The target is an archaeal PepSY domain-containing protein.

Target sequence: MFPSGNTSISLESKNKSLKKKSAQQKQMDVHESIARITSSVLFKEWFEKNKNCFLAHLFVMLDEANKDTIQAGFYNPETEKMTTFMLTGSRVQKIEEQEVLKKEGRIQKLEPSKIKLTIDEALKKAKKAFDKYKETPIKTFFIIQNAEEHTMYNITYMTQTLKTVNIKIDAETGEIFKQSSQKLIDFPKQ

Starting minibinder: MTDEEMWDLYTRLLFLLPYLKKEQPEALPGYSPKMNWKEKLKIIIEAAIEMLRTDIRNGKGSNQ

All structures here are computed, and every verdict on binding is a prediction drawn from them rather than a measurement.

## Variant 1: Ser62Asp

Problem: The binder's Ser62 sits in a loop and makes no lasting contact with the target. What does Ser62Asp do?

Solution: It is predicted to be neutral. The aspartate only grazes the target's Ile138, so its charge probably has little to act on. The starting design remains the parent, the design each new variant is built from and compared with.

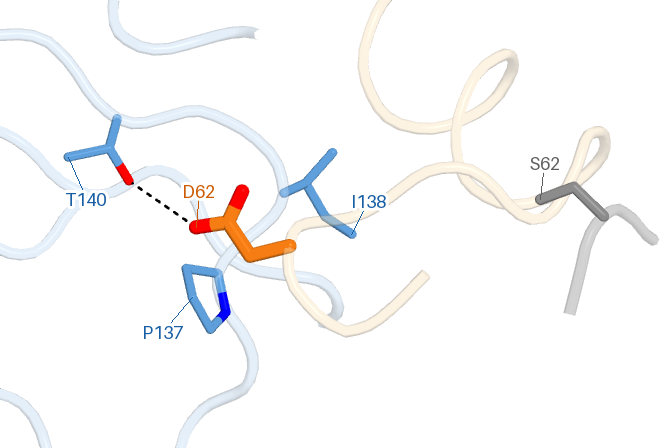
Ser62Asp near the target's Pro137, Ile138 and Thr140, with the old side chain gray, the new one orange and target residues blue. The close-ups each come from a single predicted structure, whose polar contacts are dashed; some don't hold up in repeat predictions, and the text doesn't count them.

## Variant 2: Leu52Lys

Problem: Leu52, in the binder's second helix, rests against the target's Ile138, Met158 and Leu162. How does Leu52Lys fare?

Solution: Predicted binding is about the same, and the parent stays. Lysine keeps Ile138 and Leu162, loses Met158 and hydrogen-bonds to the backbone of the target's Gln160. Its long carbon chain probably stands in for part of the leucine while its tip finds a polar partner.

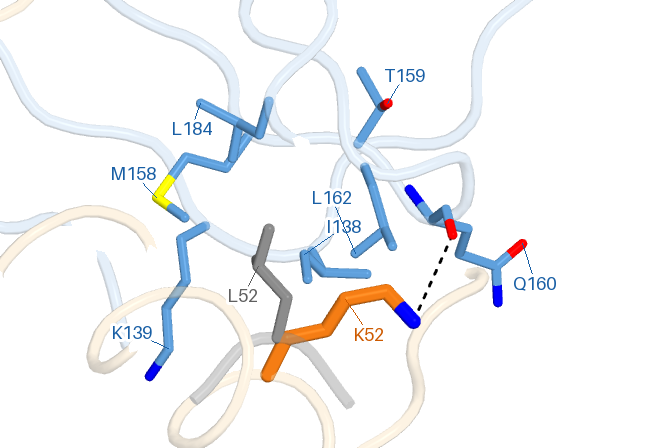
Leu52Lys with the target's Ile138, Met158, Gln160 and Leu162.

## Variant 3: Lys42Tyr

Problem: Lys42, also in the binder's second helix, has no consistent partner on the target. Does Lys42Tyr matter?

Solution: The modelled interaction gets weaker, so the substitution is dropped. Tyrosine finds no partner either, but the binder shifts, and its Met1 and Met6 come away from the target's Phe187. Local contacts do not explain the shift.

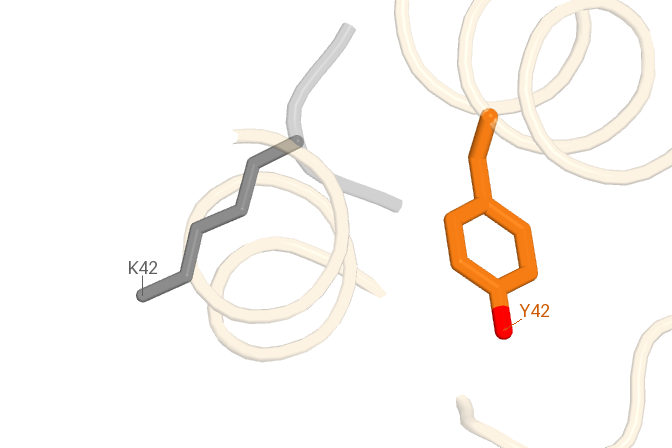
Lys42Tyr, with no target residue close enough to be drawn.

## Variant 4: Ile49Phe

Problem: In the binder's second helix, Ile49 lies against the target's Leu184 and Ile185. What follows from Ile49Phe?

Solution: The result is a predicted gain, and this variant becomes the parent. The ring keeps Ile185 and trades Leu184 for Leu162, plausibly a good fit on this hydrophobic patch. Distant changes may contribute too: the binder's Leu14 now meets the target's Glu99 and Leu101, and its Tyr31 hydrogen-bonds to Glu99.

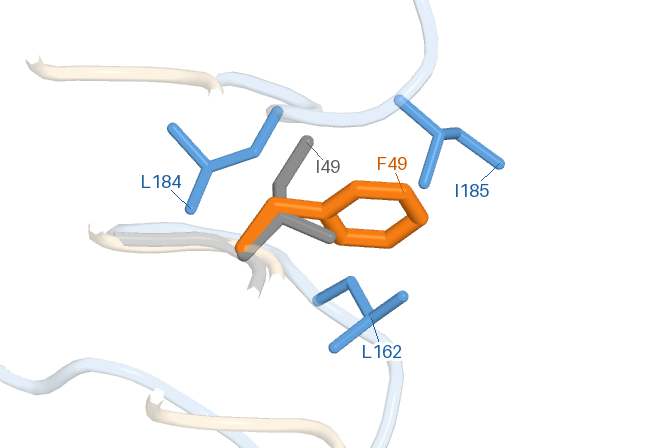
Ile49Phe beside the target's Leu162, Leu184 and Ile185.

## Variant 5: Leu14Arg

Problem: Leu14, in the binder's first helix, now touches the target's Glu99 and Leu101. What is the effect of Leu14Arg?

Solution: It is predicted to weaken binding and is not kept. Arginine might have paired with Glu99, but it leaves both neighbors and just brushes the target's Gln98. Losing the nonpolar contact with Leu101 is a likely cost in this parent.

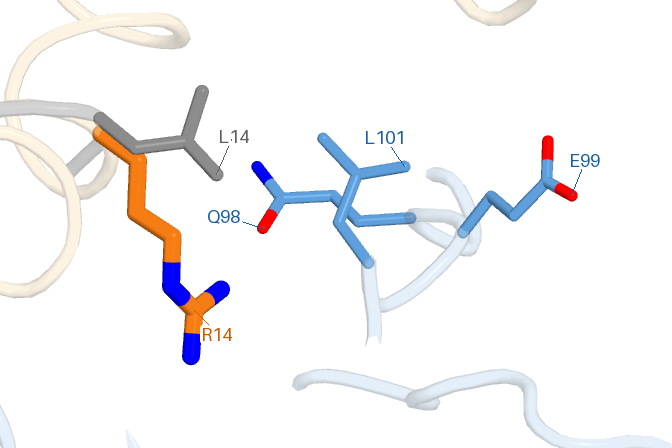
Leu14Arg near the target's Gln98, Glu99 and Leu101.

## Variant 6: Phe15Trp

Problem: Phe15, in the binder's first helix, nestles among the target's His57, Phe59 and Ile143. How does the site respond to Phe15Trp?

Solution: With a predicted loss, so phenylalanine stays. Tryptophan touches the same residues, but the binder's Leu14, Tyr31 and Pro33 no longer lie against the target's Glu99. The larger ring may disturb the neighboring fit while adding little itself.

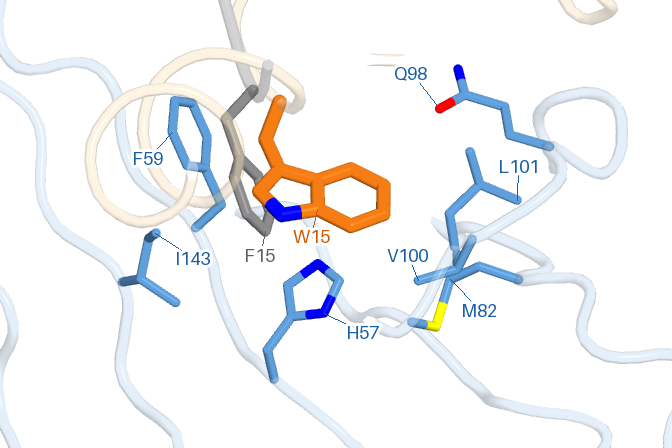
Phe15Trp among target residues including His57, Phe59 and Ile143.

## Variant 7: Arg12Val and Glu46Tyr

Problem: Arg12, in the binder's first helix, lies against the target's Phe141, Asn154 and Asn166 and hydrogen-bonds to Thr156. Glu46, in the second helix, has no regular target contact. What happens with Arg12Val plus Glu46Tyr?

Solution: The modelled interaction gets far weaker, and both are discarded. Valine touches Phe141 and Thr156 but loses the asparagines and the hydrogen bond, while Tyr46 only skims the target's Gln190. Removing arginine's reach and polar tip is the likelier cause, though the pair cannot be separated.

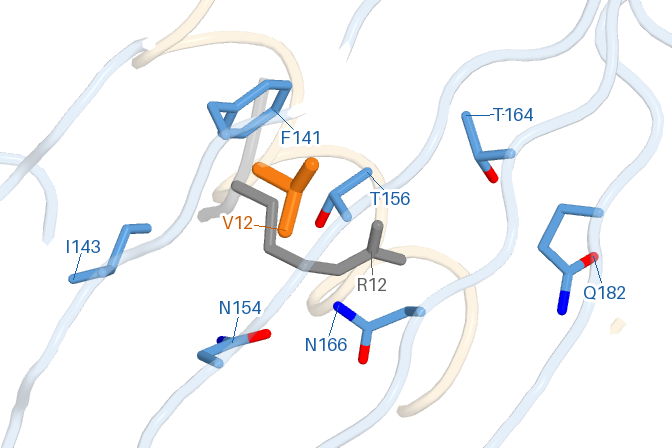
Arg12Val with the target's Phe141, Asn154, Thr156 and Asn166.

## Variant 8: Ile45Arg and Phe49Val

Problem: Along the binder's second helix, Ile45 contacts the target's Leu184 and Phe187, and Phe49 contacts Leu162 and Ile185. What do Ile45Arg and Phe49Val do together?

Solution: They are predicted to strengthen binding, and both pass into the new parent. Arg45 keeps the isoleucine's partners and adds a hydrogen bond to the backbone of Leu184. Val49 sits against Leu184 and Ile185, and the binder's Leu9 also reaches Leu184. The binder may be holding this end of the target more snugly, but neither substitution can be credited alone.

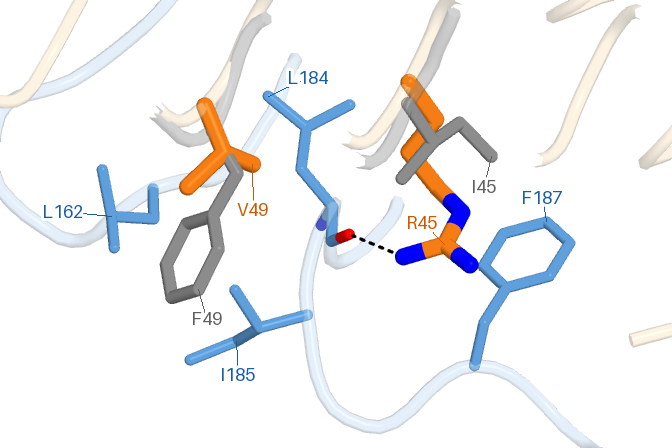
Ile45Arg and Phe49Val with the target's Leu162, Leu184, Ile185 and Phe187.

## Variant 9: Tyr19Glu

Problem: Tyr19, in the binder's first helix, leans on the target's Met61 and Asn66. What does Tyr19Glu change?

Solution: Predicted binding hardly moves, and the parent stands. Glutamate keeps Met61, loses Asn66 and comes close to the like charge of the target's Asp63. Elsewhere, the binder's Arg45 gains a salt bridge to the target's Asp186. Either these effects offset each other or the ring contributes little.

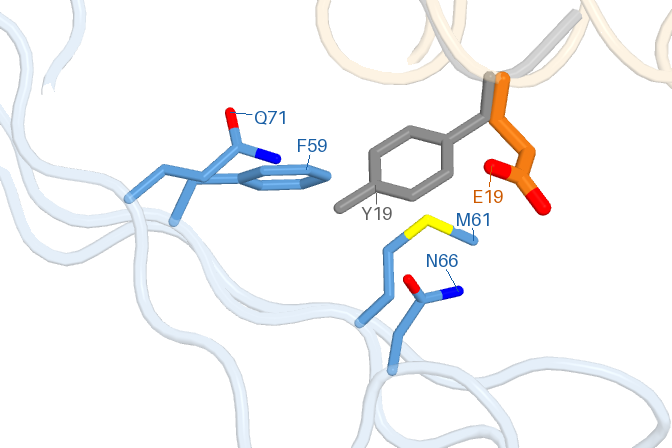
Tyr19Glu near the target's Phe59, Met61, Asn66 and Gln71.

## Variant 10: Leu16Val

Problem: Leu16, in the binder's first helix, meets the target's Met61, Phe141 and Met158. What comes of Leu16Val?

Solution: There is no clear predicted gain or loss, and leucine is retained. The shorter valine gives up Met158 but still touches Met61 and Phe141, which may be enough at this hydrophobic site.

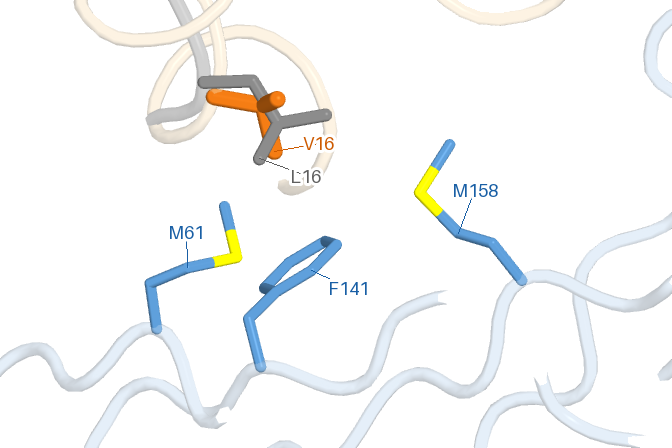
Leu16Val against the target's Met61, Phe141 and Met158.

## Variant 11: Ser32Asn

Problem: Ser32 lies in the loop between the binder's helices, without a stable target contact. Does Ser32Asn make a difference?

Solution: The modelled interaction is essentially unchanged, and so is the parent. Asparagine also stays clear of the target, so this probably just exchanges one small polar side chain for another outside the interface.

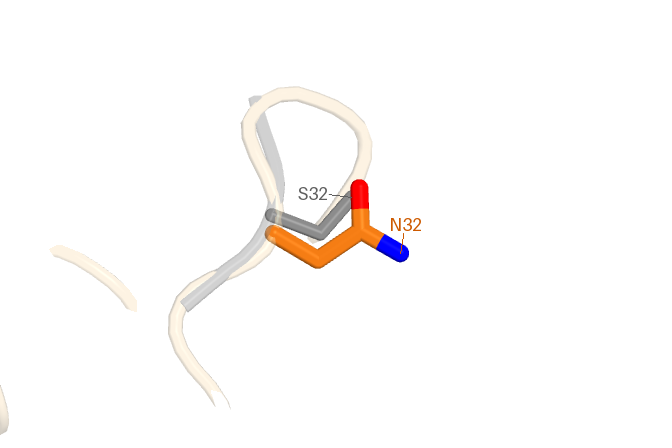
Ser32Asn, with no target residue near enough to appear.

## Variant 12: Tyr19Glu and Gly61Ala

Problem: The binder's Tyr19 touches the target's Met61 and Asn66, while its own Gly61, in a loop, lightly brushes the target's Thr136, Pro137 and Ile138. How does Tyr19Glu fare alongside Gly61Ala?

Solution: The pair is predicted to be neutral and is not adopted. Glu19 again keeps Met61 and approaches Asp63, and Ala61 makes only faint contact with Pro137 and Ile138. Since Tyr19Glu alone was also neutral, the added methyl group appears to matter little.

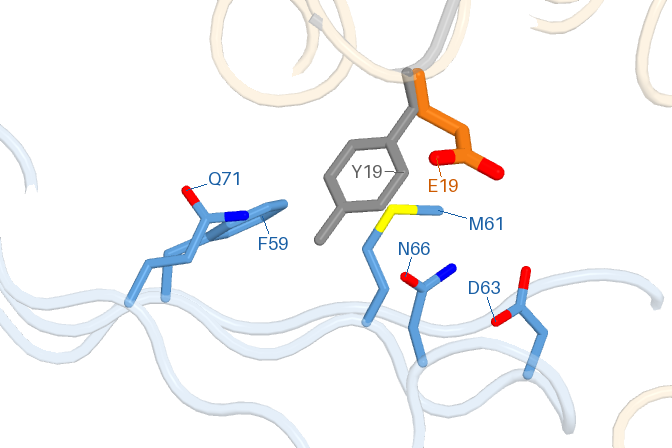
Tyr19Glu with the target's Met61, Asp63 and Asn66.

## Variant 13: Leu52Phe and Ile56Ala

Problem: In the binder's second helix, Leu52 now contacts the target's Ile138, Lys139, Met158 and Leu162, and Ile56 contacts Ile138 and Gln160. What results from Leu52Phe with Ile56Ala?

Solution: A predicted loss, so neither is carried forward. Phe52 keeps Ile138 and Leu162 and reaches Gln160, but leaves Lys139 and Met158. Ala56 loses hold of the target, and the binder's Asp55 slips off Ile138. Thinner coverage of Ile138 is a plausible cause, though either substitution could be responsible.

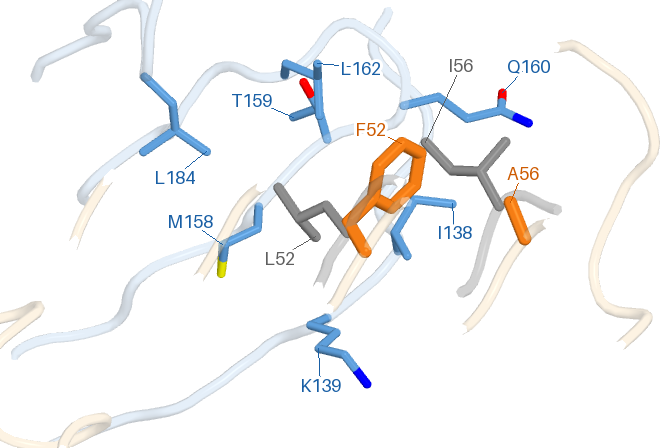
Leu52Phe and Ile56Ala around the target's Ile138, Lys139, Met158, Gln160 and Leu162.

## Variant 14: Leu14Arg

Problem: In the parent carrying Arg45 and Val49, the binder's Leu14 still touches the target's Glu99 and Leu101. What does Leu14Arg do here?

Solution: This time it is predicted to be neutral, and the parent keeps its leucine. Arginine loses Glu99 but stays against Leu101, which it left in variant 5. That retained contact may explain why the same substitution fares differently in the two parents.

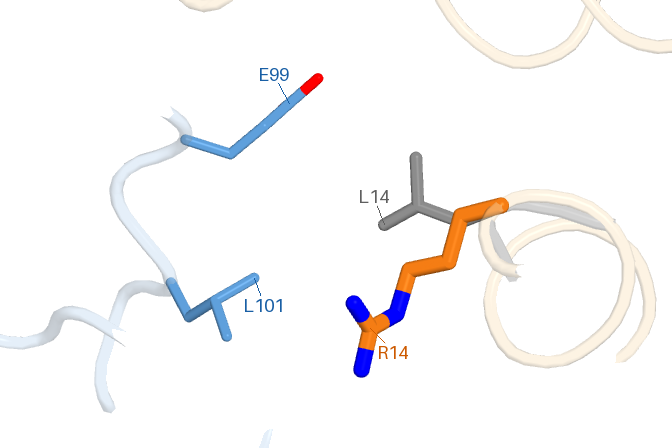
Leu14Arg beside the target's Glu99 and Leu101.

## Variant 15: Glu4Tyr and Ala48Trp

Problem: Glu4, in the binder's first helix, has no persistent target contact, and Ala48, in the second, only grazes the target's Met158. What is the effect of Glu4Tyr with Ala48Trp?

Solution: Together they are predicted to be deleterious and are set aside. Tyr4 hydrogen-bonds to the target's Lys178, and Trp48 reaches Met61, Lys139 and Met158. However, the binder's Leu16 loses the target's Met61, and its Met51 loses Lys139. The bulky ring may displace existing contacts, although Tyr4 could share the blame.

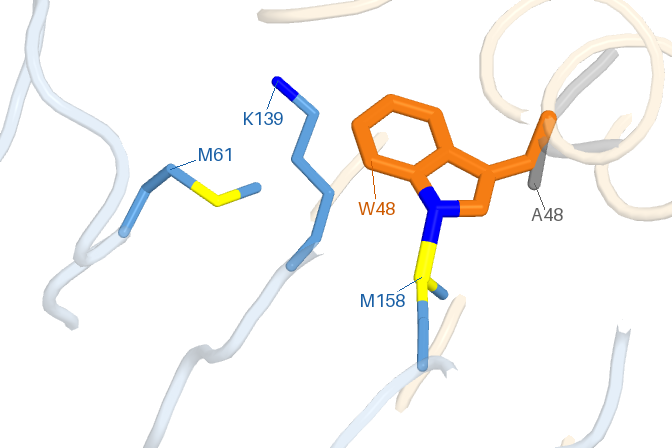
Ala48Trp among the target's Met61, Lys139 and Met158.

## What the target wants

The best design is variant 8, which differs from the start by Ile45Arg and Ile49Val and is predicted to bind far more strongly.

Final sequence: MTDEEMWDLYTRLLFLLPYLKKEQPEALPGYSPKMNWKEKLKIIREAAVEMLRTDIRNGKGSNQ

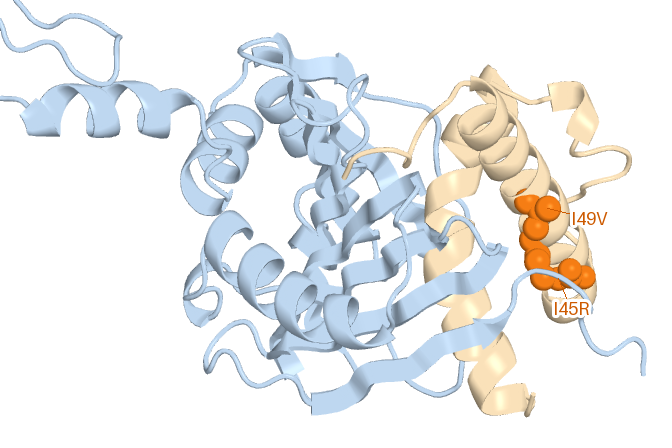
The final complex, with the target pale blue, the binder pale orange and the side chains that differ from the start as orange spheres.

On the binder's first helix, the predictions favor phenylalanine at position 15, against the target's His57, Phe59 and Ile143, and a leucine or valine at 16, against Met61 and Phe141. Arg12 appears to suit the mixed aromatic and polar surface of Phe141, Asn154, Thr156 and Asn166, though it was only replaced as part of a pair. Leucine is the safer choice at 14, beside Leu101, while position 19 tolerates glutamate.

On the second helix, they favor Arg45 together with Val49, combining nonpolar contact with the target's Leu184, Ile185 and Phe187 and a hydrogen bond to its backbone. With isoleucine at 45, phenylalanine is preferred to isoleucine at 49. Position 52 accepts the flexible chain of leucine or lysine, and with Ile56 it covers the target's Ile138.

The predictions discourage tryptophan at 15, tyrosine at 42 and the pairs Arg12Val with Glu46Tyr, Leu52Phe with Ile56Ala, and Glu4Tyr with Ala48Trp. Small changes at loop positions 32, 61 and 62 offer no predicted benefit.